The binder covers a surface of the periplasmic protein LptC from a Myxococcales bacterium, formed by several β-strands and an adjoining loop and mixing aliphatic, polar and charged side chains. LptC belongs to the machinery that exports lipopolysaccharide to the outer membrane.

Target sequence: MRRLLRPLPLLAFVLASGCIFQNVGSEEKLRDAVMGYNDETRWNRMDLAQQRVVPTRRGEFRLRHHRWGREFQIADMDILDVQVSGEDQENAISIVQIRWYDQRTMLIADTIVAQEWERVTGGYILVDEQVRDGNPTLLEIPENLRPGPDAEDEAEGESAADTEIEADA

Starting binder, a 119-residue nanobody: EVQLLESGGGLVQPGGSLRLSCAASGRTSSIVFMAWFRQAPGKERELVSEILGSSVIKYADSVKGRFTISRDNSKNTLYLQMNSLKPEDTAVYYCNATTVSRGGLTDYWGQGTLVTVSS

The predicted pose of the binder on its target:
């Protein structure tokens, strides 16, 4: 304790102490991740939002959000709940209600999604997002864009490789 | 691991009421969703009601206004109050709990409790 208070910054027991890494910052980092992701998807900043998604799921993320900001317009987005779980708060769930409409029909729809987060160095990363209630079309992958049975690896590779391959082509 | 134990099923007349209970035990701190499902003979298992997290509740259309889900976190117990029961509510009712861990989501199921709605 005295060692931890002795380090140079007078704020050290809050900032430099081991207790800060035992979850004082975890809740703030989780809140930042959840709020940031949902703000970025709501305003169609998908290039920013996908950086919060675990790399192996970014291809799926782009397919599931392909129609956002085009056919689908987000009218409102409410974070209804955020819960940590696991022994060391290594996992979390956020529950988000999304009110949206399809520009083709102008019908208002309501969708509740569950967002699964995993603790990583520097914060939390999104590992999954699923519809739990309401209209599932918001996150469906259009049939003409769905990969084949083995293509999840290829779709992930093509998404990352498309970035690099496009530079080479 | 989580274990789920349902109780409260039985025979009831149309228009009657039953209250189902599901006691959760084991590693309950990882539970993020709890739900009731039901399966009538010859039919697929269907969601009846679910609590997502602490307070987000959903119901199947067929039970809205008649059934009420609730959870007592101090007892790790999920309840389903079933009012205005109809013969089509006859089914085995299953408790479901979903946990989150590094491997993702894992579902646990109870053995089920039979509800029969008949004259």
């Amino acid at each position: 304790m005295r060692r931890l208070l002795r380090p140079l910054p007078l704020l050290a027991f809050v900032l430099a102490s081991g207790c800060i890494f035992q979850n004082v910052g975890s809740e703030e980092k989780l809140r930042d991740a959840v709020m940031g992701y949902n703000d970025e998807t709501r305003w169609n900043r998908m290039d920013l939002a996908q950086q919060r998604v675990v790399p192996t799921r970014r291809g799926e993320f782009r397919l599931r959000h392909h129609r956002w900001g085009r056919e689908f317009q987000i009218a409102d987005m409410d974070i209804l709940d955020v819960q940590v779980s696991g022994e060391d708060q290594e996992n979390a769930i956020s529950i988000v209600q999304i009110r949206w409409y399809d520009q083709r029909t102008m019908l208002i729809a309501d969708t509740i999604v569950a967002q699964e987060w995993e603790r990583v160095t520097g914060g939390y990363i999104l590992v999954d997002e699923q519809v739990r209630d309401g209209n599932p079309t918001l996150l469906e992958i259009p049939e003409n864009l769905r990969p084949g049975p083995d293509a999840e690896d290829e779709a992930e590779g093509e998404s990352a490789a498309d970035t690099e391959i496009e530079a080479d082509a | 691991e989580v274990q789920l134990l349902e109780s409260g099923g039985g025979l009831v007349q149309p228009g009657g009421s039953l209250r189902l209970s599901c006691a959760a035990s084991g590693r309950t701190s990882s539970i993020v969703f709890m739900a009731w499902f039901r399966q009538a003979p010859g039919k697929e298992r269907e969601l009846v009601s679910e609590i997502l997290g602490s307070s987000v509740i959903k119901y199947a259309d067929s039970v809205k206004g008649r059934f009420t889900i609730s959870r007592d976190n101090s007892k790790n117990t999920l309840y389903l109050q079933m009012n205005s029961l109809k013969p089509e509510d006859t089914a085995v009712y299953y408790c479901n709990a979903t946990t989150v861990s590094r491997g993702g989501l894992t579902d646990y199921w109870g053995q089920g409790t039979l509800v029969t709605v008949s004259s």

All structures and binding outcomes here are computed, not measured at the bench. Residues are numbered sequentially along each chain, not by an antibody scheme. Each variant is compared with its parent, the best design up to that point.

## Variant 1: V100E

Binder V100, in CDR3, packs against target N91. With V100E, binding is expected to decrease relative to the parent. The variant has no reliable pose, so its contacts are unknown, but a carboxylate may be poorly suited to a site near the acidic target loop.

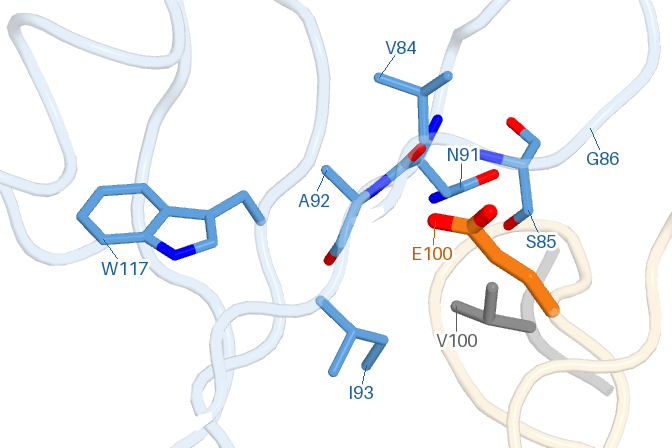
V100E overlaid on the parent's pose near target N91 and I93, with the old side chain gray, the new one orange and target residues blue. Each close-up shows one of several predicted models, with close polar atoms joined by dashes; the text follows the consensus of the predictions, so the two can differ.

## Variant 2: G104L

G104, in CDR3, only grazes target E116. The complex bearing G104L is likely looser than the parent's. No dependable pose emerges; the loop may need glycine's flexibility or lack room for leucine.

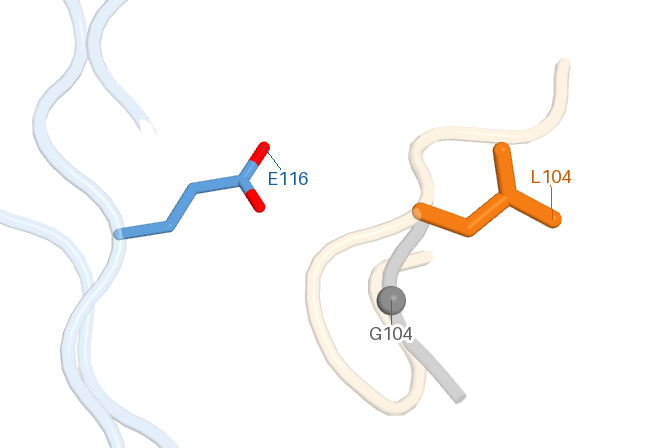
G104L beside target E116.

## Variant 3: F33R and K58Y

F33 in CDR1 rests on target I93, I95 and R132, while K58 in CDR2 hydrogen-bonds to the backbone of target R132 and touches D133. Together, F33R and K58Y yield a binder predicted to grip less firmly than the parent. Its placement is uncertain, and this variant alone cannot separate the two mutations.

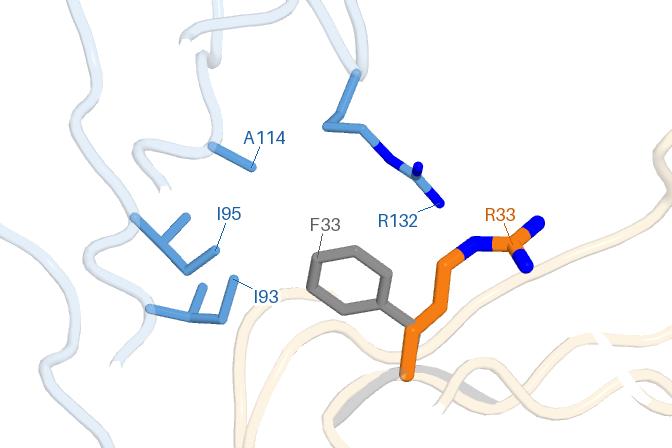
F33R overlaid on the parent's pose near target I93, I95, A114 and R132.

## Variant 4: S101R and G104P

In CDR3, S101 lightly touches target N91, and G104 lightly touches target E116. Once S101R and G104P are made, the binder is expected to hold the target more loosely. It cannot be placed with confidence. Both replacements of G104 accompany losses, consistent with a need for glycine, although R101 could also contribute here.

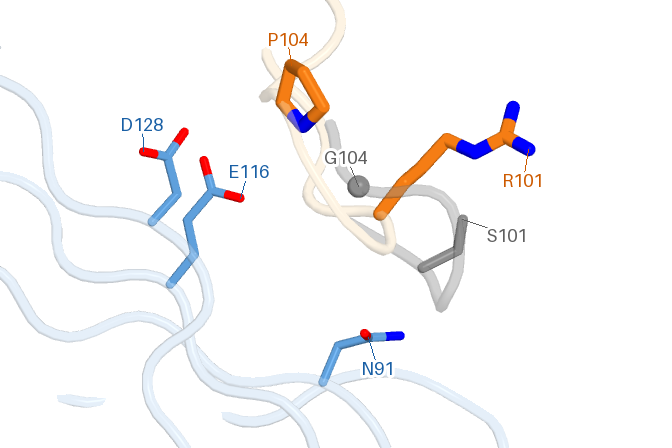
S101R and G104P with target N91, E116 and D128.

## Variant 5: S54E and L105F

S54 in CDR2 hydrogen-bonds to target D81 through both backbone and side chain, and L105 in CDR3 lies against target E116. The binder carrying S54E and L105F is predicted to underperform the parent. There is no trustworthy pose. Repulsion between E54 and target D81 is plausible, but the effect of F105 is unresolved.

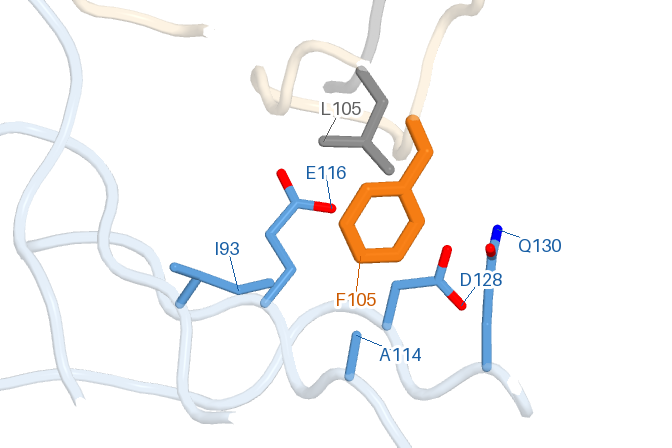
L105F near target E116, D128 and Q130.

## Variant 6: F33W and R102E

F33 covers target I93, I95 and R132, and R102 in CDR3 forms a salt bridge with target E90. With F33W and R102E, binding is expected to fall below the parent's. The pose is uncertain. Charge reversal could turn the salt bridge into repulsion, and tryptophan could be too large, but neither effect is isolated.

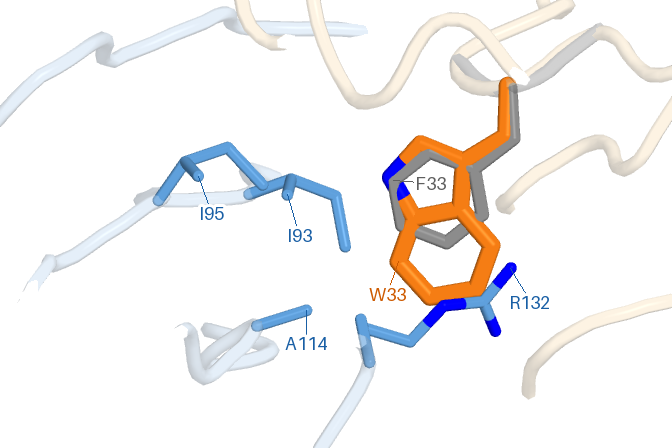
F33W overlaid on the parent's pose near target I93, I95 and R132.

## Variant 7: L52I and V56K

In CDR2, L52 contacts target I95 and R132, and V56 contacts target L80, I95 and I112. The complex bearing L52I and V56K is likely less tight than the parent's. No convincing pose is obtained. A charge on this hydrophobic patch, the altered branching at 52, or both may be responsible.

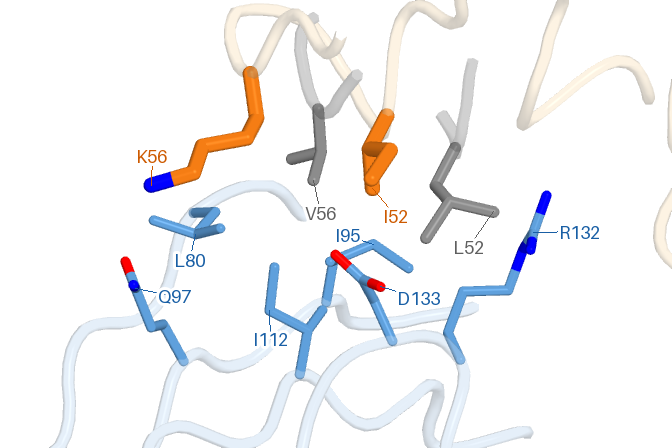
V56K and L52I near target L80, I95, I112 and R132.

## Variant 8: F33R

F33, which sits on target I93, I95 and R132, is now mutated on its own. F33R yields a binder predicted to grip less firmly than the parent, again without a reliable pose. It could therefore account for the result of variant 3. Arginine probably packs poorly on the isoleucines and repels target R132.

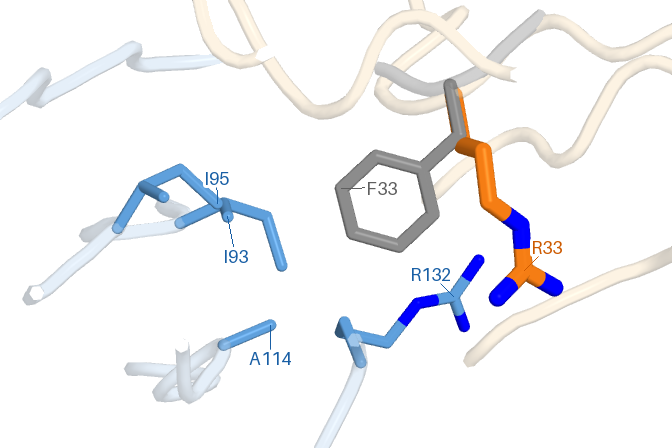
F33R alone, overlaid on the parent's pose near target I93, I95 and R132.

## Variant 9: K58I

K58 donates a hydrogen bond to the backbone of target R132 and leans on D133. Once K58I is made, the binder is predicted to hold the target far more tightly, and this variant becomes the parent. I58 keeps the D133 contact without the hydrogen bond, and binder F33 gains packing on target A114. A compact, branched side chain may fit this spot better than a long, flexible one.

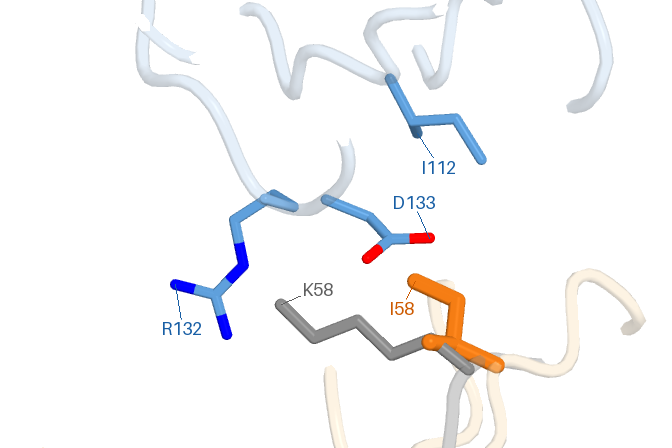
K58I with target I112, R132 and D133.

## Variant 10: S101G

S101 makes only marginal contact with target N91. The binder carrying S101G is predicted to roughly match the parent, which is retained. G101 forms a backbone hydrogen bond to target N91 and binder V100 reaches target I93, but binder R102 loses its packing and salt bridge with target E118, contacts present in the K58I parent. These changes may offset one another.

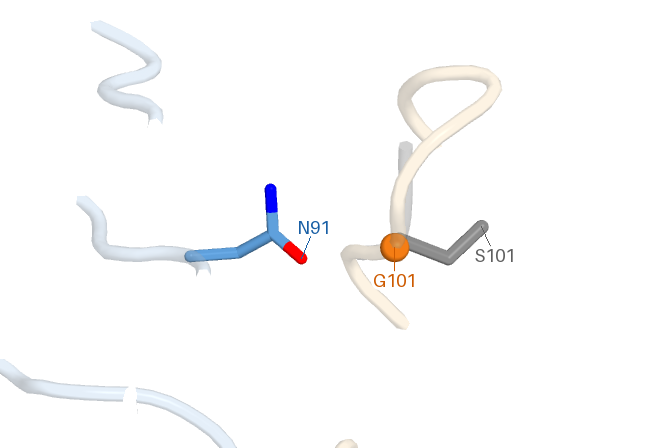
S101G beside target N91.

## Variant 11: I31H and L105Q

The backbone of I31 in CDR1 hydrogen-bonds to target Q83, and L105 packs against target E116. With I31H and L105Q, binding is expected to decrease sharply. No dependable pose is available to explain this, and the loss cannot be assigned to either mutation.

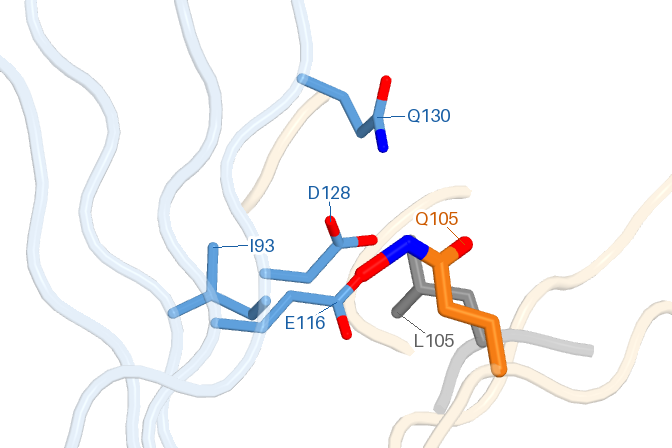
L105Q near target E116, D128 and Q130.

## Variant 12: I58M

Binder I58 rests against target D133. The complex bearing I58M is likely much looser than the parent's. M58 still touches D133, so the contacts do not explain the difference. Since methionine is also uncharged and hydrophobic, isoleucine's advantage probably depends on its β-branched shape.

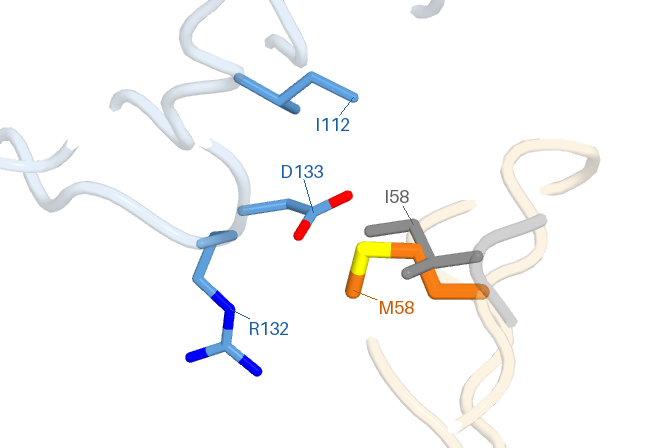
I58M with target I112, R132 and D133.

## Variant 13: F33E

In the current parent, F33 contacts target I93, A114 and R132. F33E yields a binder predicted to grip far less firmly. E33 keeps the I93 contact and forms a salt bridge with target R132, but loses A114 and approaches the like charge of target E116.

Elsewhere, binder S29 gains contact with target G86, the backbone bond to target Q83 passes from binder I31 to S54, and binder R102 loses its bridge to target E118. With both arginine and glutamate disfavored at 33, nonpolar packing appears to matter more there than charge pairing.

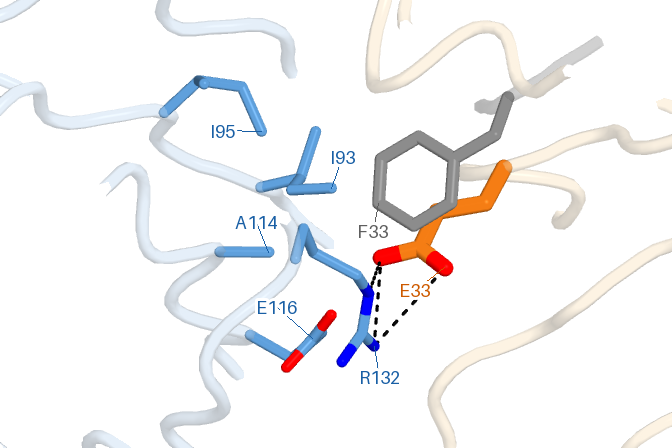
F33E among target I93, I95, A114, E116 and R132.

## Variant 14: V56R

Binder V56 lies on target L80 and I95. Once V56R is made, the binder is expected to hold the target much more loosely. Its pose is uncertain. As may be true of lysine in variant 7, a long cationic side chain probably suits this aliphatic patch poorly.

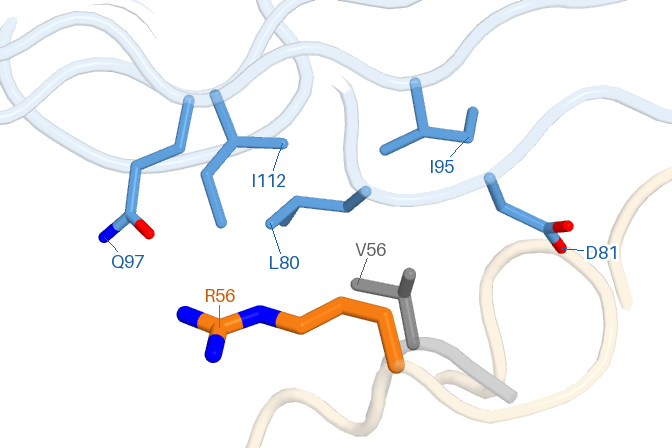
V56R overlaid on the parent's pose near target L80, I95 and I112.

## Variant 15: L105K

Binder L105 packs against target E116. The binder carrying L105K is predicted to outperform the parent and replaces it. K105 keeps that packing, forms salt bridges with target E116 and D128, and hydrogen-bonds to target Q130. Binder S54 and V100 gain backbone hydrogen bonds to target Q83 and S85, respectively, and binder R102 packs on target E90. The gain likely reflects charge complementarity that leucine cannot supply, nor could the phenylalanine and glutamine tried in paired mutations.

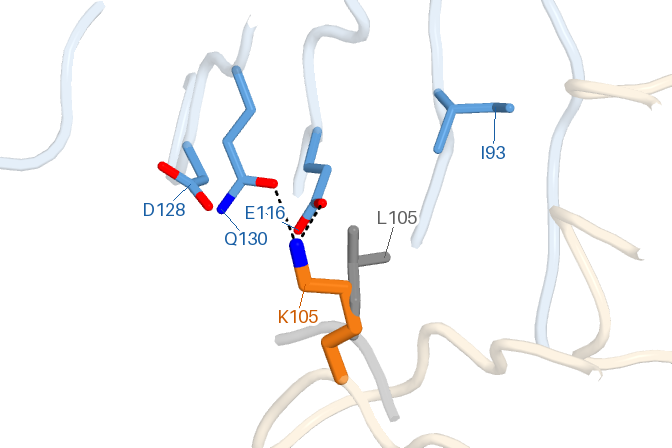
L105K with target E116, D128 and Q130.

## Variant 16: E50R

E50, in CDR2, forms a salt bridge with target R132. With E50R, binding is expected to fall far below the parent's. The variant cannot be positioned reliably, but the reversal presumably replaces an attractive pair with two arginines that repel each other.

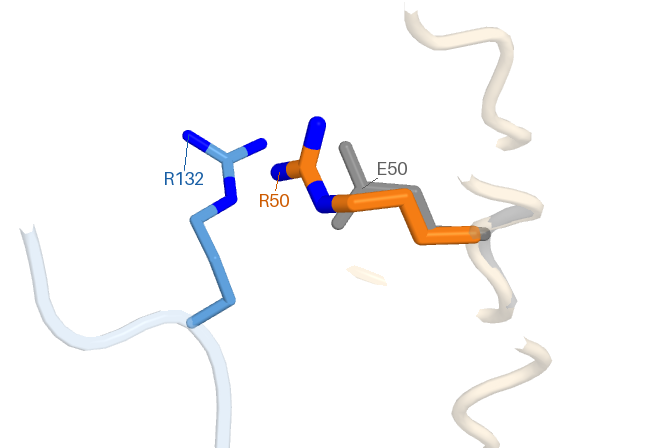
E50R overlaid on the parent's pose beside target R132.

## Variant 17: G53L and V100L

G53 in CDR2 just brushes target D81 and Q83, while V100 packs on target N91 and makes a backbone hydrogen bond to S85. The complex bearing G53L and V100L is likely tighter than the parent's, and both mutations are carried forward.

L53 spreads over target D81, V82, Q83, I93 and I95. L100 keeps the valine's contacts and adds target I93 and E116. Binder S54 now bonds to target Q83 through its side chain instead of its backbone, while binder F33 loses target A114 and binder R102 loses its bridge to target E118. Fuller packing around target I93 probably outweighs these losses, though neither leucine can be credited separately.

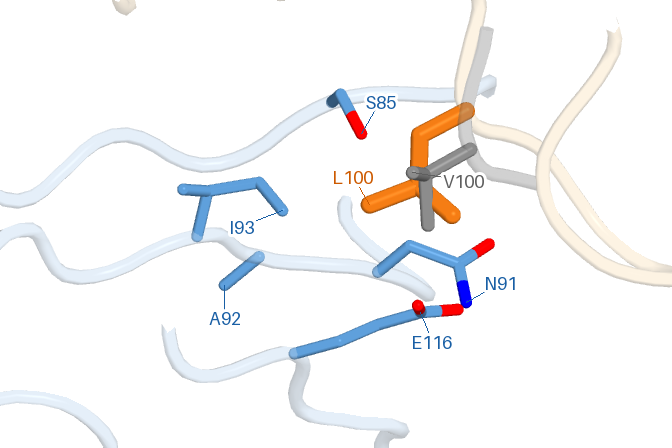
V100L with target S85, N91, I93 and E116.

## Variant 18: L52I

L52, in contact with target I95 and R132, is now mutated without V56K. L52I yields a binder predicted to grip far less firmly than the parent. I52 touches the same residues, but binder L53 loses target V82, and binder S54 loses its hydrogen bonds to target D81. Branching nearer the backbone may displace the neighboring stretch of CDR2.

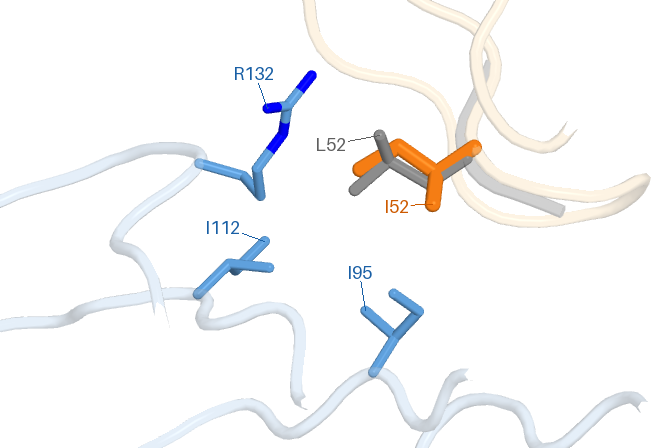
L52I near target I95, I112 and R132.

## The resulting design

The best design is variant 17, which carries G53L, K58I, V100L and L105K. It is predicted to bind far better than the starting nanobody, with a confidently modelled interface.

Final sequence: EVQLLESGGGLVQPGGSLRLSCAASGRTSSIVFMAWFRQAPGKERELVSEILLSSVIIYADSVKGRFTISRDNSKNTLYLQMNSLKPEDTAVYYCNATTLSRGGKTDYWGQGTLVTVSS

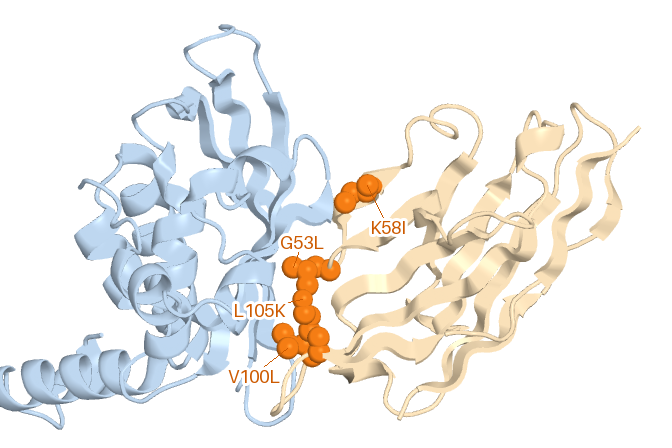
The whole final complex, with the target pale blue, the binder pale orange and side chains that differ from the start as orange spheres.

## What the target favors

The predictions favor nonpolar coverage of target L80, I93 and I95, supplied by binder V32, F33, L52 and V56 together with the jointly introduced L53 and L100. Shape appears to matter as well as hydrophobicity: leucine is preferred to isoleucine at binder position 52, and isoleucine to methionine or lysine at 58, against target R132 and D133.

Around this core, the predictions favor matched polar groups: an acid at binder position 50 for target R132, and lysine at 105 for target E116 and D128, even though it also lies near R132. Binder S54, bonded to target D81 and Q83, and binder R102, paired with target E90, are retained, although their replacements were tested only alongside other mutations. Position 101 tolerates serine or glycine.

The changes to avoid, as modelled, are a charge of either sign at 33, a long basic side chain at 56, glutamate at 100, charge reversal at 50 and added bulk in place of G104.